# Mutating a minibinder against ribosome hibernation promoting factor

The target is ribosome hibernation promoting factor from Thermodesulfobacteriota.

Target sequence: MQISVTFRNISSSESIKNYAEKKIKRLERFLKTNNLEANLVVAVEKFRHISELSLWVDGEKLYGKEEAEDIYAAIDTVVDKIERQISKLKDKRARKIAESGSSLGEESEEIAPKIINTDRFHPKPMDVEEALNQLQLSNEDILVFLNTETNAVCVLHKMKDGNYELIEASV

Starting binder: GPETDAERKARLRDEIATLTKIADQLYGYALEYDEDDPEDANMARQAKQLGRLYARMIKRKKIELAQ

Modelled complex:
Amino acid sequence: MQISVTFRNISSSESIKNYAEKKIKRLERFLKTNNLEANLVVAVEKFRHISELSLWVDGEKLYGKEEAEDIYAAIDTVVDKIERQISKLKDKRARKIAESGSSLGEESEEIAPKIINTDRFHPKPMDVEEALNQLQLSNEDILVFLNTETNAVCVLHKMKDGNYELIEASV
Amino acid sequence: GPETDAERKARLRDEIATLTKIADQLYGYALEYDEDDPEDANMARQAKQLGRLYARMIKRKKIELAQ
């Protein structure tokens, strides 16, 4: 899939671009074609965060425009909207195949094995005391970890005054 | 002494940069979870919850910077 990400009225961000590309690329798992092209426009207008996603699937255009409290939320919402349109497109194709008495045996059923690299890309489990020790030994100001005492994702932030701030998600 | 306007703007820009790094990391973690796995979906939800909290803090500081 070719994916184009355009930033309008905001500076480009590699983090936002990478997030959008990976999120949009996941739509491929619901599609049986490699003839896919996506164009995402992300914008900020007076603190409104807007995303517009166009996806071309075998010459058919799927389109969504969403607004949310931040760019990442806007991307999530517009991708979900396109995913629902893909599901509707698949339902129409499946019904037409069944009505025609079609060649279902010619379609390959693709079950791709998942490669899960959980230890490299997920918050490591530890308690707060261990997290504090890890952060103190590092050159970083921020540690995201899984608090084993609460089973919550936490952010530990070393502030410039030498104090530490801990913010914990709701479980 | 009292913070100058230039010092206030520099401080706010630095704070925004730090909060942005945190938010970007949290959304990065959320993306690496397999949302088809119920346990991973809960972790992704939690990471996004924190990411949205930091996004709101960033927005508030950007409004402050514009003043």

All structures and effects here are computed, not measured, with each effect derived by comparing predicted interfaces.

## Y29L and Y54K

Introducing Y29L and Y54K into the binder sharply decreases its predicted affinity. In the starting design, our first reference, Y29 in helix 1 packs against target F121, H122, P123 and V144, while Y54 in helix 2 covers target V155 and I167. The mutant has no reliable pose. Shrinking one ring and replacing the other with a charge probably undermines this nonpolar packing.

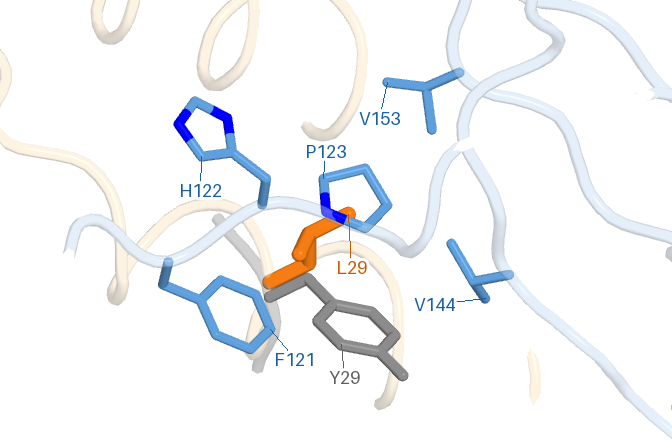
Y29L beside target F121, H122, P123, V144 and V153, with the old side chain gray, the new one orange and target residues blue. Dashes in these pictures mark polar contacts in a single prediction; the text follows the consensus of the predictions, so the two can differ.

## Y27H and M43A

Should Y27H and M43A be made, recognition of the target is expected to deteriorate greatly. Binder Y27 lies against target Y19 and Y72 and hydrogen-bonds to D70, while binder M43 touches target L146. Both replacements are smaller and may fall short of these partners, though the mutant's placement is too uncertain to tell.

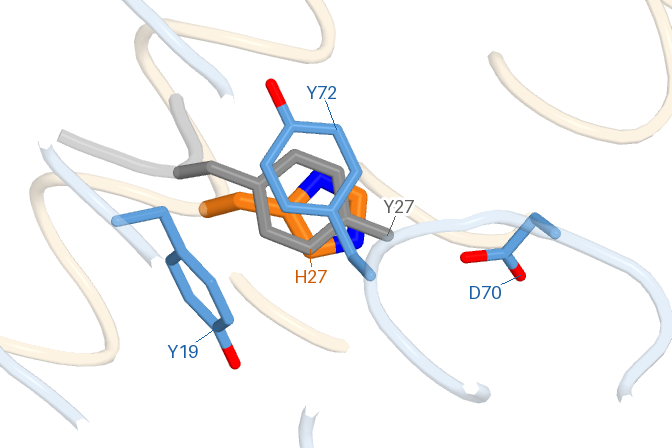
Y27H with target Y19, D70 and Y72.

## L26M, L31F and Q49V

The computed verdict on L26M, L31F and Q49V is strongly destabilizing for binding. In the reference, binder L26 meets target V144 and V155, binder L31 meets target Y19 and K22, and binder Q49 hydrogen-bonds to the backbone of target S170. Valine cannot make that side-chain bond, but without a trustworthy pose the cause stays open.

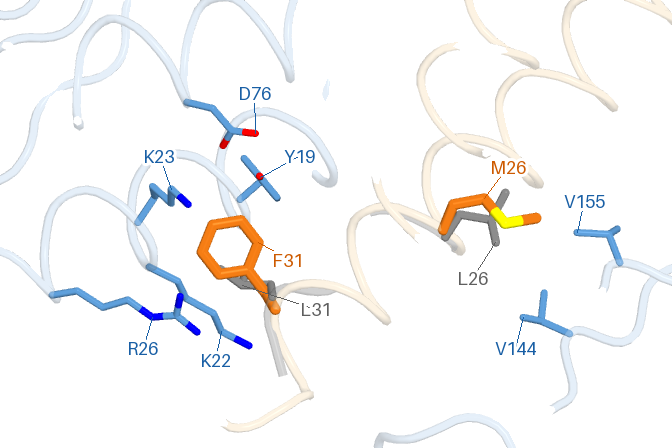
L31F and L26M, laid onto the earlier pose, with target Y19, K22, K23, R26, D76, V144 and V155.

## A23M and M43L

At a glance, A23M with M43L seems to help predicted binding. Binder A23 in helix 1 has no steady partner, whereas methionine reaches target D70 and Y72, and binder Y27 gains packing against D70. Binder L43 only grazes target L146 and V153. The longer side chain at 23 plausibly fills empty space, although neither mutation is tested alone. Both enter the reference.

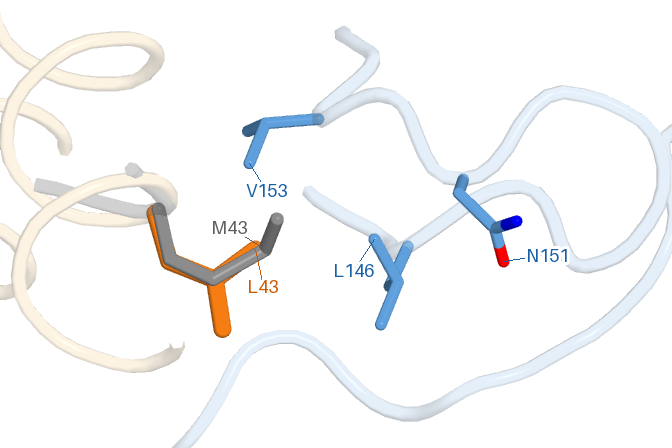
M43L near target L146, N151 and V153.

## Y33N, Q46Y and I63L

If the binder takes on Y33N, Q46Y and I63L, its modelled engagement will likely be impaired. Its loop residue 33 lets go of target P123. Binder Q46 packs on target V153 and A169 and hydrogen-bonds to the V153 backbone; tyrosine instead meets target F121 in a shifted pose, perhaps because its ring does not fit. Binder L63 keeps the contact with target F47.

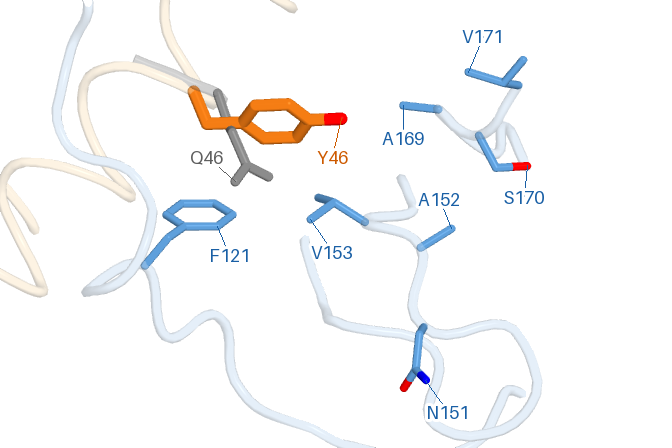
Q46Y amid target F121, N151, A152, V153 and A169 to V171.

## Q25N, L31M and R56I

Introducing Q25N, L31M and R56I decreases predicted affinity. Binder position 25 stays marginal, and M31 keeps leucine's contacts while adding packing against target R26. Binder I56, however, cannot form arginine's salt bridge with target E69, and binder R45 loses its hydrogen bond to the target S170 backbone. These losses may outweigh the gains elsewhere.

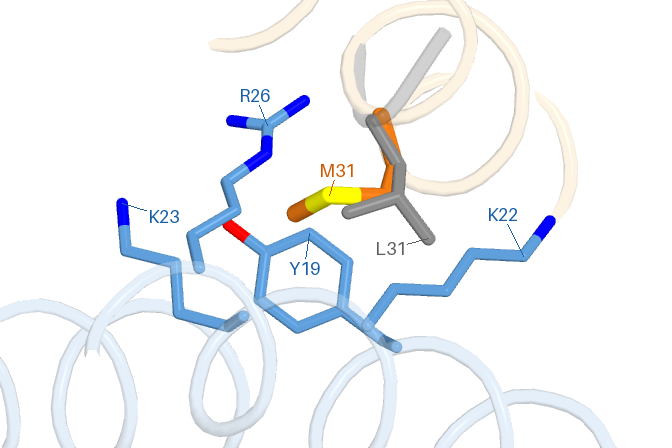
L31M with target Y19, K22, K23 and R26.

## D14E, M23K and E35G

Should D14E, M23K and E35G be made, modelled recognition will deteriorate. Binder E14 retains the salt bridge to target K160. Lysine at binder position 23 still packs against target Y72 and now pairs with D70, while glycine at 35 gives up a faint contact with target R26. These contacts do not explain the decline, but they show that a new salt bridge guarantees nothing.

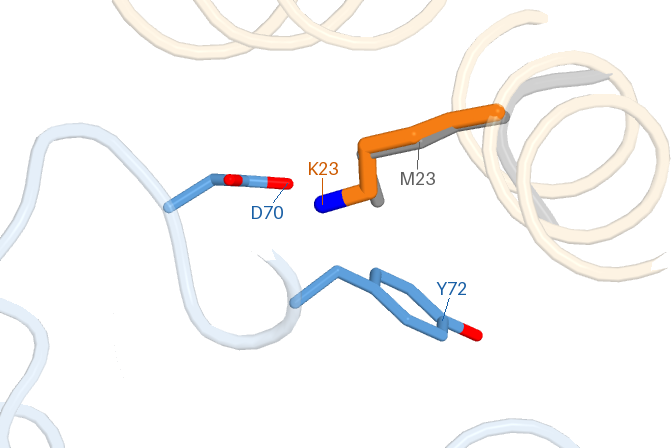
M23K beside target D70 and Y72.

## M23E, E35K and Q49Y

For M23E, E35K and Q49Y, the predicted verdict is severely destabilizing for binding. No dependable pose emerges. Judging from the reference, binder E23 would face the negative target D70, and binder K35 the positive target R26, so repulsion is plausible. Tyrosine also replaces the binder glutamine that bonds to the target S170 backbone.

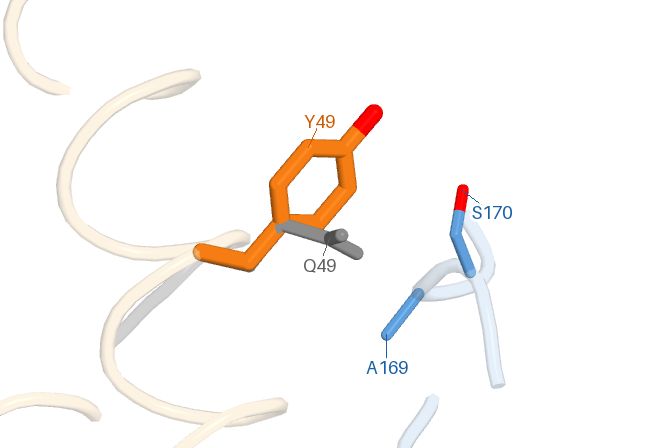
Q49Y, laid onto the earlier pose, with target A169 and S170.

## R45Y and A55I

R45Y with A55I seems to hurt predicted binding badly. Both sit in helix 2. Binder Y45 loses arginine's hydrogen bond to the target S170 backbone. Binder I55 touches target D70 as alanine does, but binder Y27 loses both its hydrogen bond and its packing there. The branched isoleucine may crowd that spot.

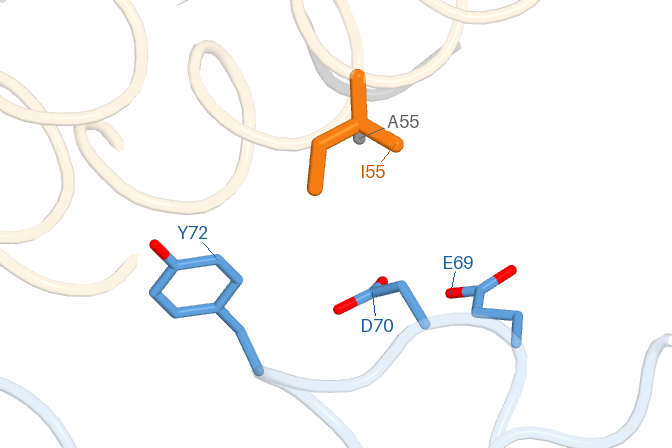
A55I near target E69, D70 and Y72.

## Q25W, L31Y and K62V

If the binder takes on Q25W, L31Y and K62V, its predicted engagement will be greatly impaired. Binder W25 gains packing against target I142, but binder K21 loses its salt bridge to target E140. Binder Y31 trades target K23 and R26 for N18, and position 62 still just brushes target F47. The large rings may disturb the seating of helix 1.

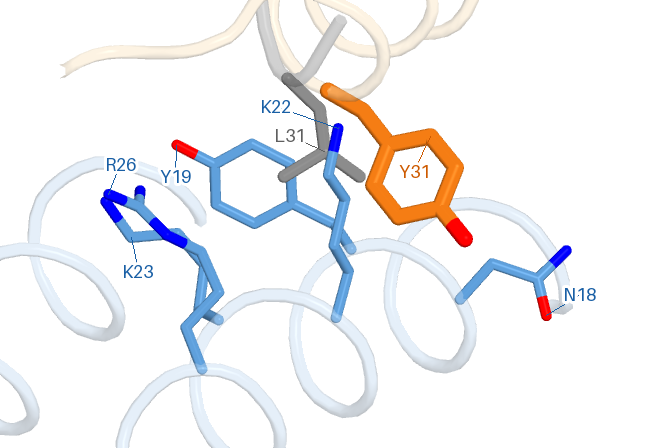
L31Y with target N18, Y19, K22, K23 and R26.

## K48L and L50A

Introducing K48L and L50A greatly decreases predicted affinity. Binder L48 escapes lysine's like-charge neighbor, target K23, but forfeits the salt bridge to target D76. Binder L50 rests on target V153, C154 and A169, whereas alanine meets target F121 as the pose shifts. Helix 2 probably loses both a charged and a hydrophobic anchor.

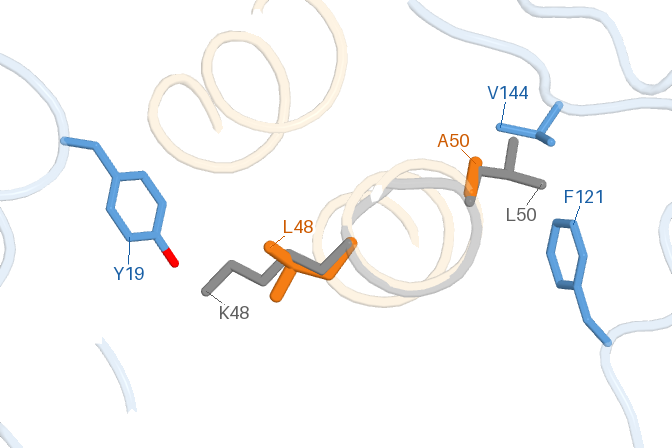
L50A and K48L, with the old binder laid onto the new pose, near target Y19, F121 and V144.

## Q25L

Should Q25L be made, recognition of the target is expected to improve. Glutamine at this helix 1 position skims target V144, and leucine skims target I142. Elsewhere, binder T18 regains target H157 and binder E32 regains its salt bridge to target K22. A medium-sized nonpolar side chain may suit this hydrophobic edge, though such light contact is only a partial explanation. Q25L joins the reference.

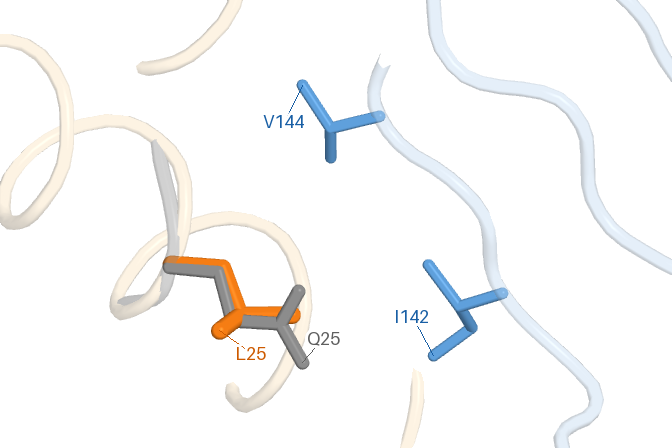
Q25L beside target I142 and V144.

## Y27E and R45S

The modelled verdict on Y27E and R45S is strongly destabilizing for binding. Binder E27 keeps none of tyrosine's contacts with target Y19, D70 and Y72, and binder S45 no longer reaches target S170. The pose moves, detaching binder M23 from D70 and Y72 as well. As with Y27H, losing the tyrosine is a likely contributor.

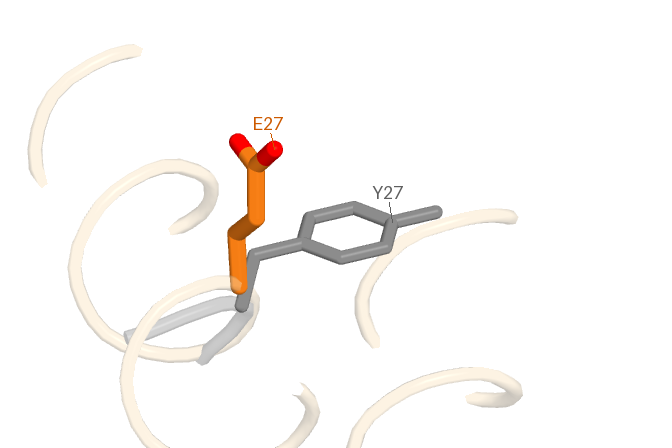
Y27E, with the old binder laid onto the new pose and no target residue close enough to draw.

## P38E

On a quick pass, P38E seems neutral for predicted binding. Neither proline nor glutamate at this helix 2 position steadily touches the target, which probably explains the tolerance. The reference keeps P38.

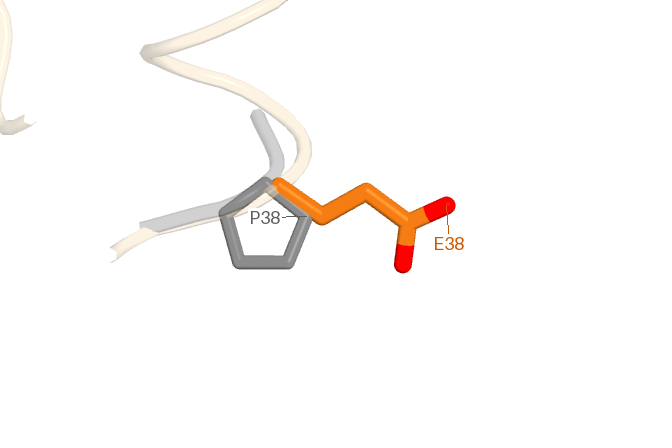
P38E, with no target residue close enough to draw.

## T18I, Y33T and K48Q

If the binder takes on T18I, Y33T and K48Q, its engagement is predicted to be impaired. Binder I18 preserves packing against target H157, but T33 abandons target H122 and P123, and Q48 cannot form the salt bridge to target D76. Both losses echo earlier designs, suggesting that the ring and the positive charge are useful.

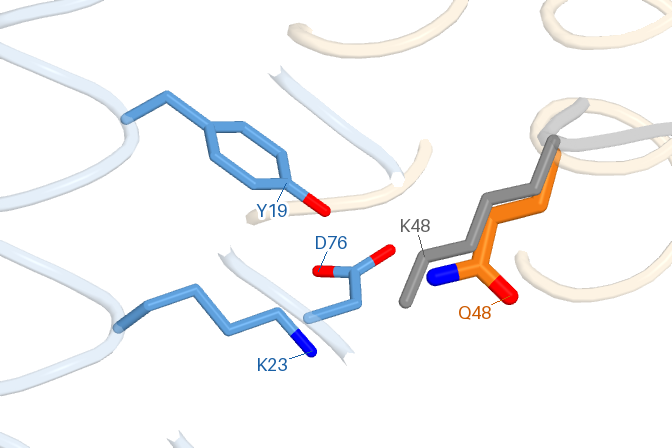
K48Q with target Y19, K23 and D76.

## E32Q, N42E and A44I

Introducing E32Q, N42E and A44I increases predicted affinity. Binder Q32 exchanges glutamate's salt bridge to target K22 for packing against target P123. Binder E42 newly grazes target V171, and I44, like alanine, has no steady partner. Meanwhile, binder L25 settles onto target I142, and binder Y29 leaves target F121 for F145 and V153. This repacking may drive the gain, but no single mutation can be credited. All three are kept.

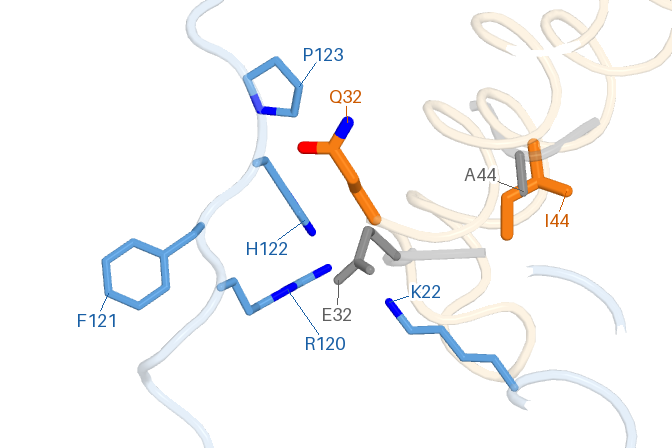
E32Q and A44I with target K22, R120, F121, H122 and P123.

## The resulting binder

This last design is the best overall. It carries A23M, Q25L, E32Q, N42E, M43L and A44I, and is predicted to bind far better than the starting binder, with a confidently modelled interface.

Final sequence: GPETDAERKARLRDEIATLTKIMDLLYGYALQYDEDDPEDAELIRQAKQLGRLYARMIKRKKIELAQ

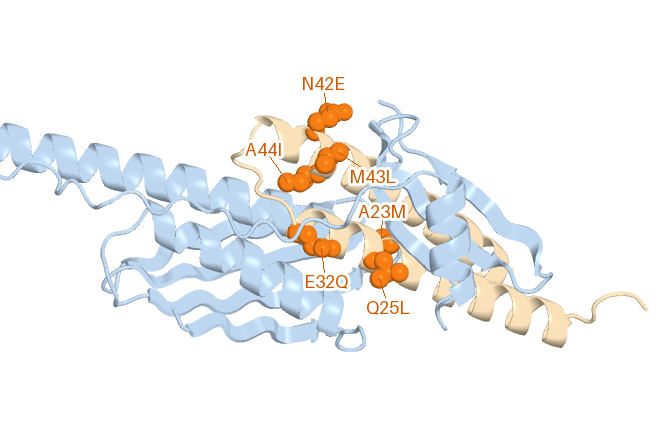
The final complex, with the target pale blue, the binder pale orange and side chains that differ from the start as orange spheres.

## What the target wants

The predictions favor hydrophobic cover for the target's strands around I142, V144, V153 and V155, supplied by binder I22, L25, L26, Y29, L50 and Y54. Against the target's helices and the D70 loop, they favor tyrosine at binder position 27, methionine at 23, leucine at 31 and a small residue at 55. Binder Y33 adds a ring against target H122 and P123.

Polar contacts appear to hold the edges. Binder R45, Q46 and Q49 hydrogen-bond to the target backbone at V153 and S170, while binder D14, K48 and R56 pair with target K160, D76 and E69, respectively.

The predictions discourage replacing the interface tyrosines, shrinking L50, removing the charge at 48, placing charges at 23, or putting aromatic rings at 25, 31, 45, 46 or 49. These warnings rest on combined mutations and are therefore tentative; among the gains, only Q25L is shown on its own.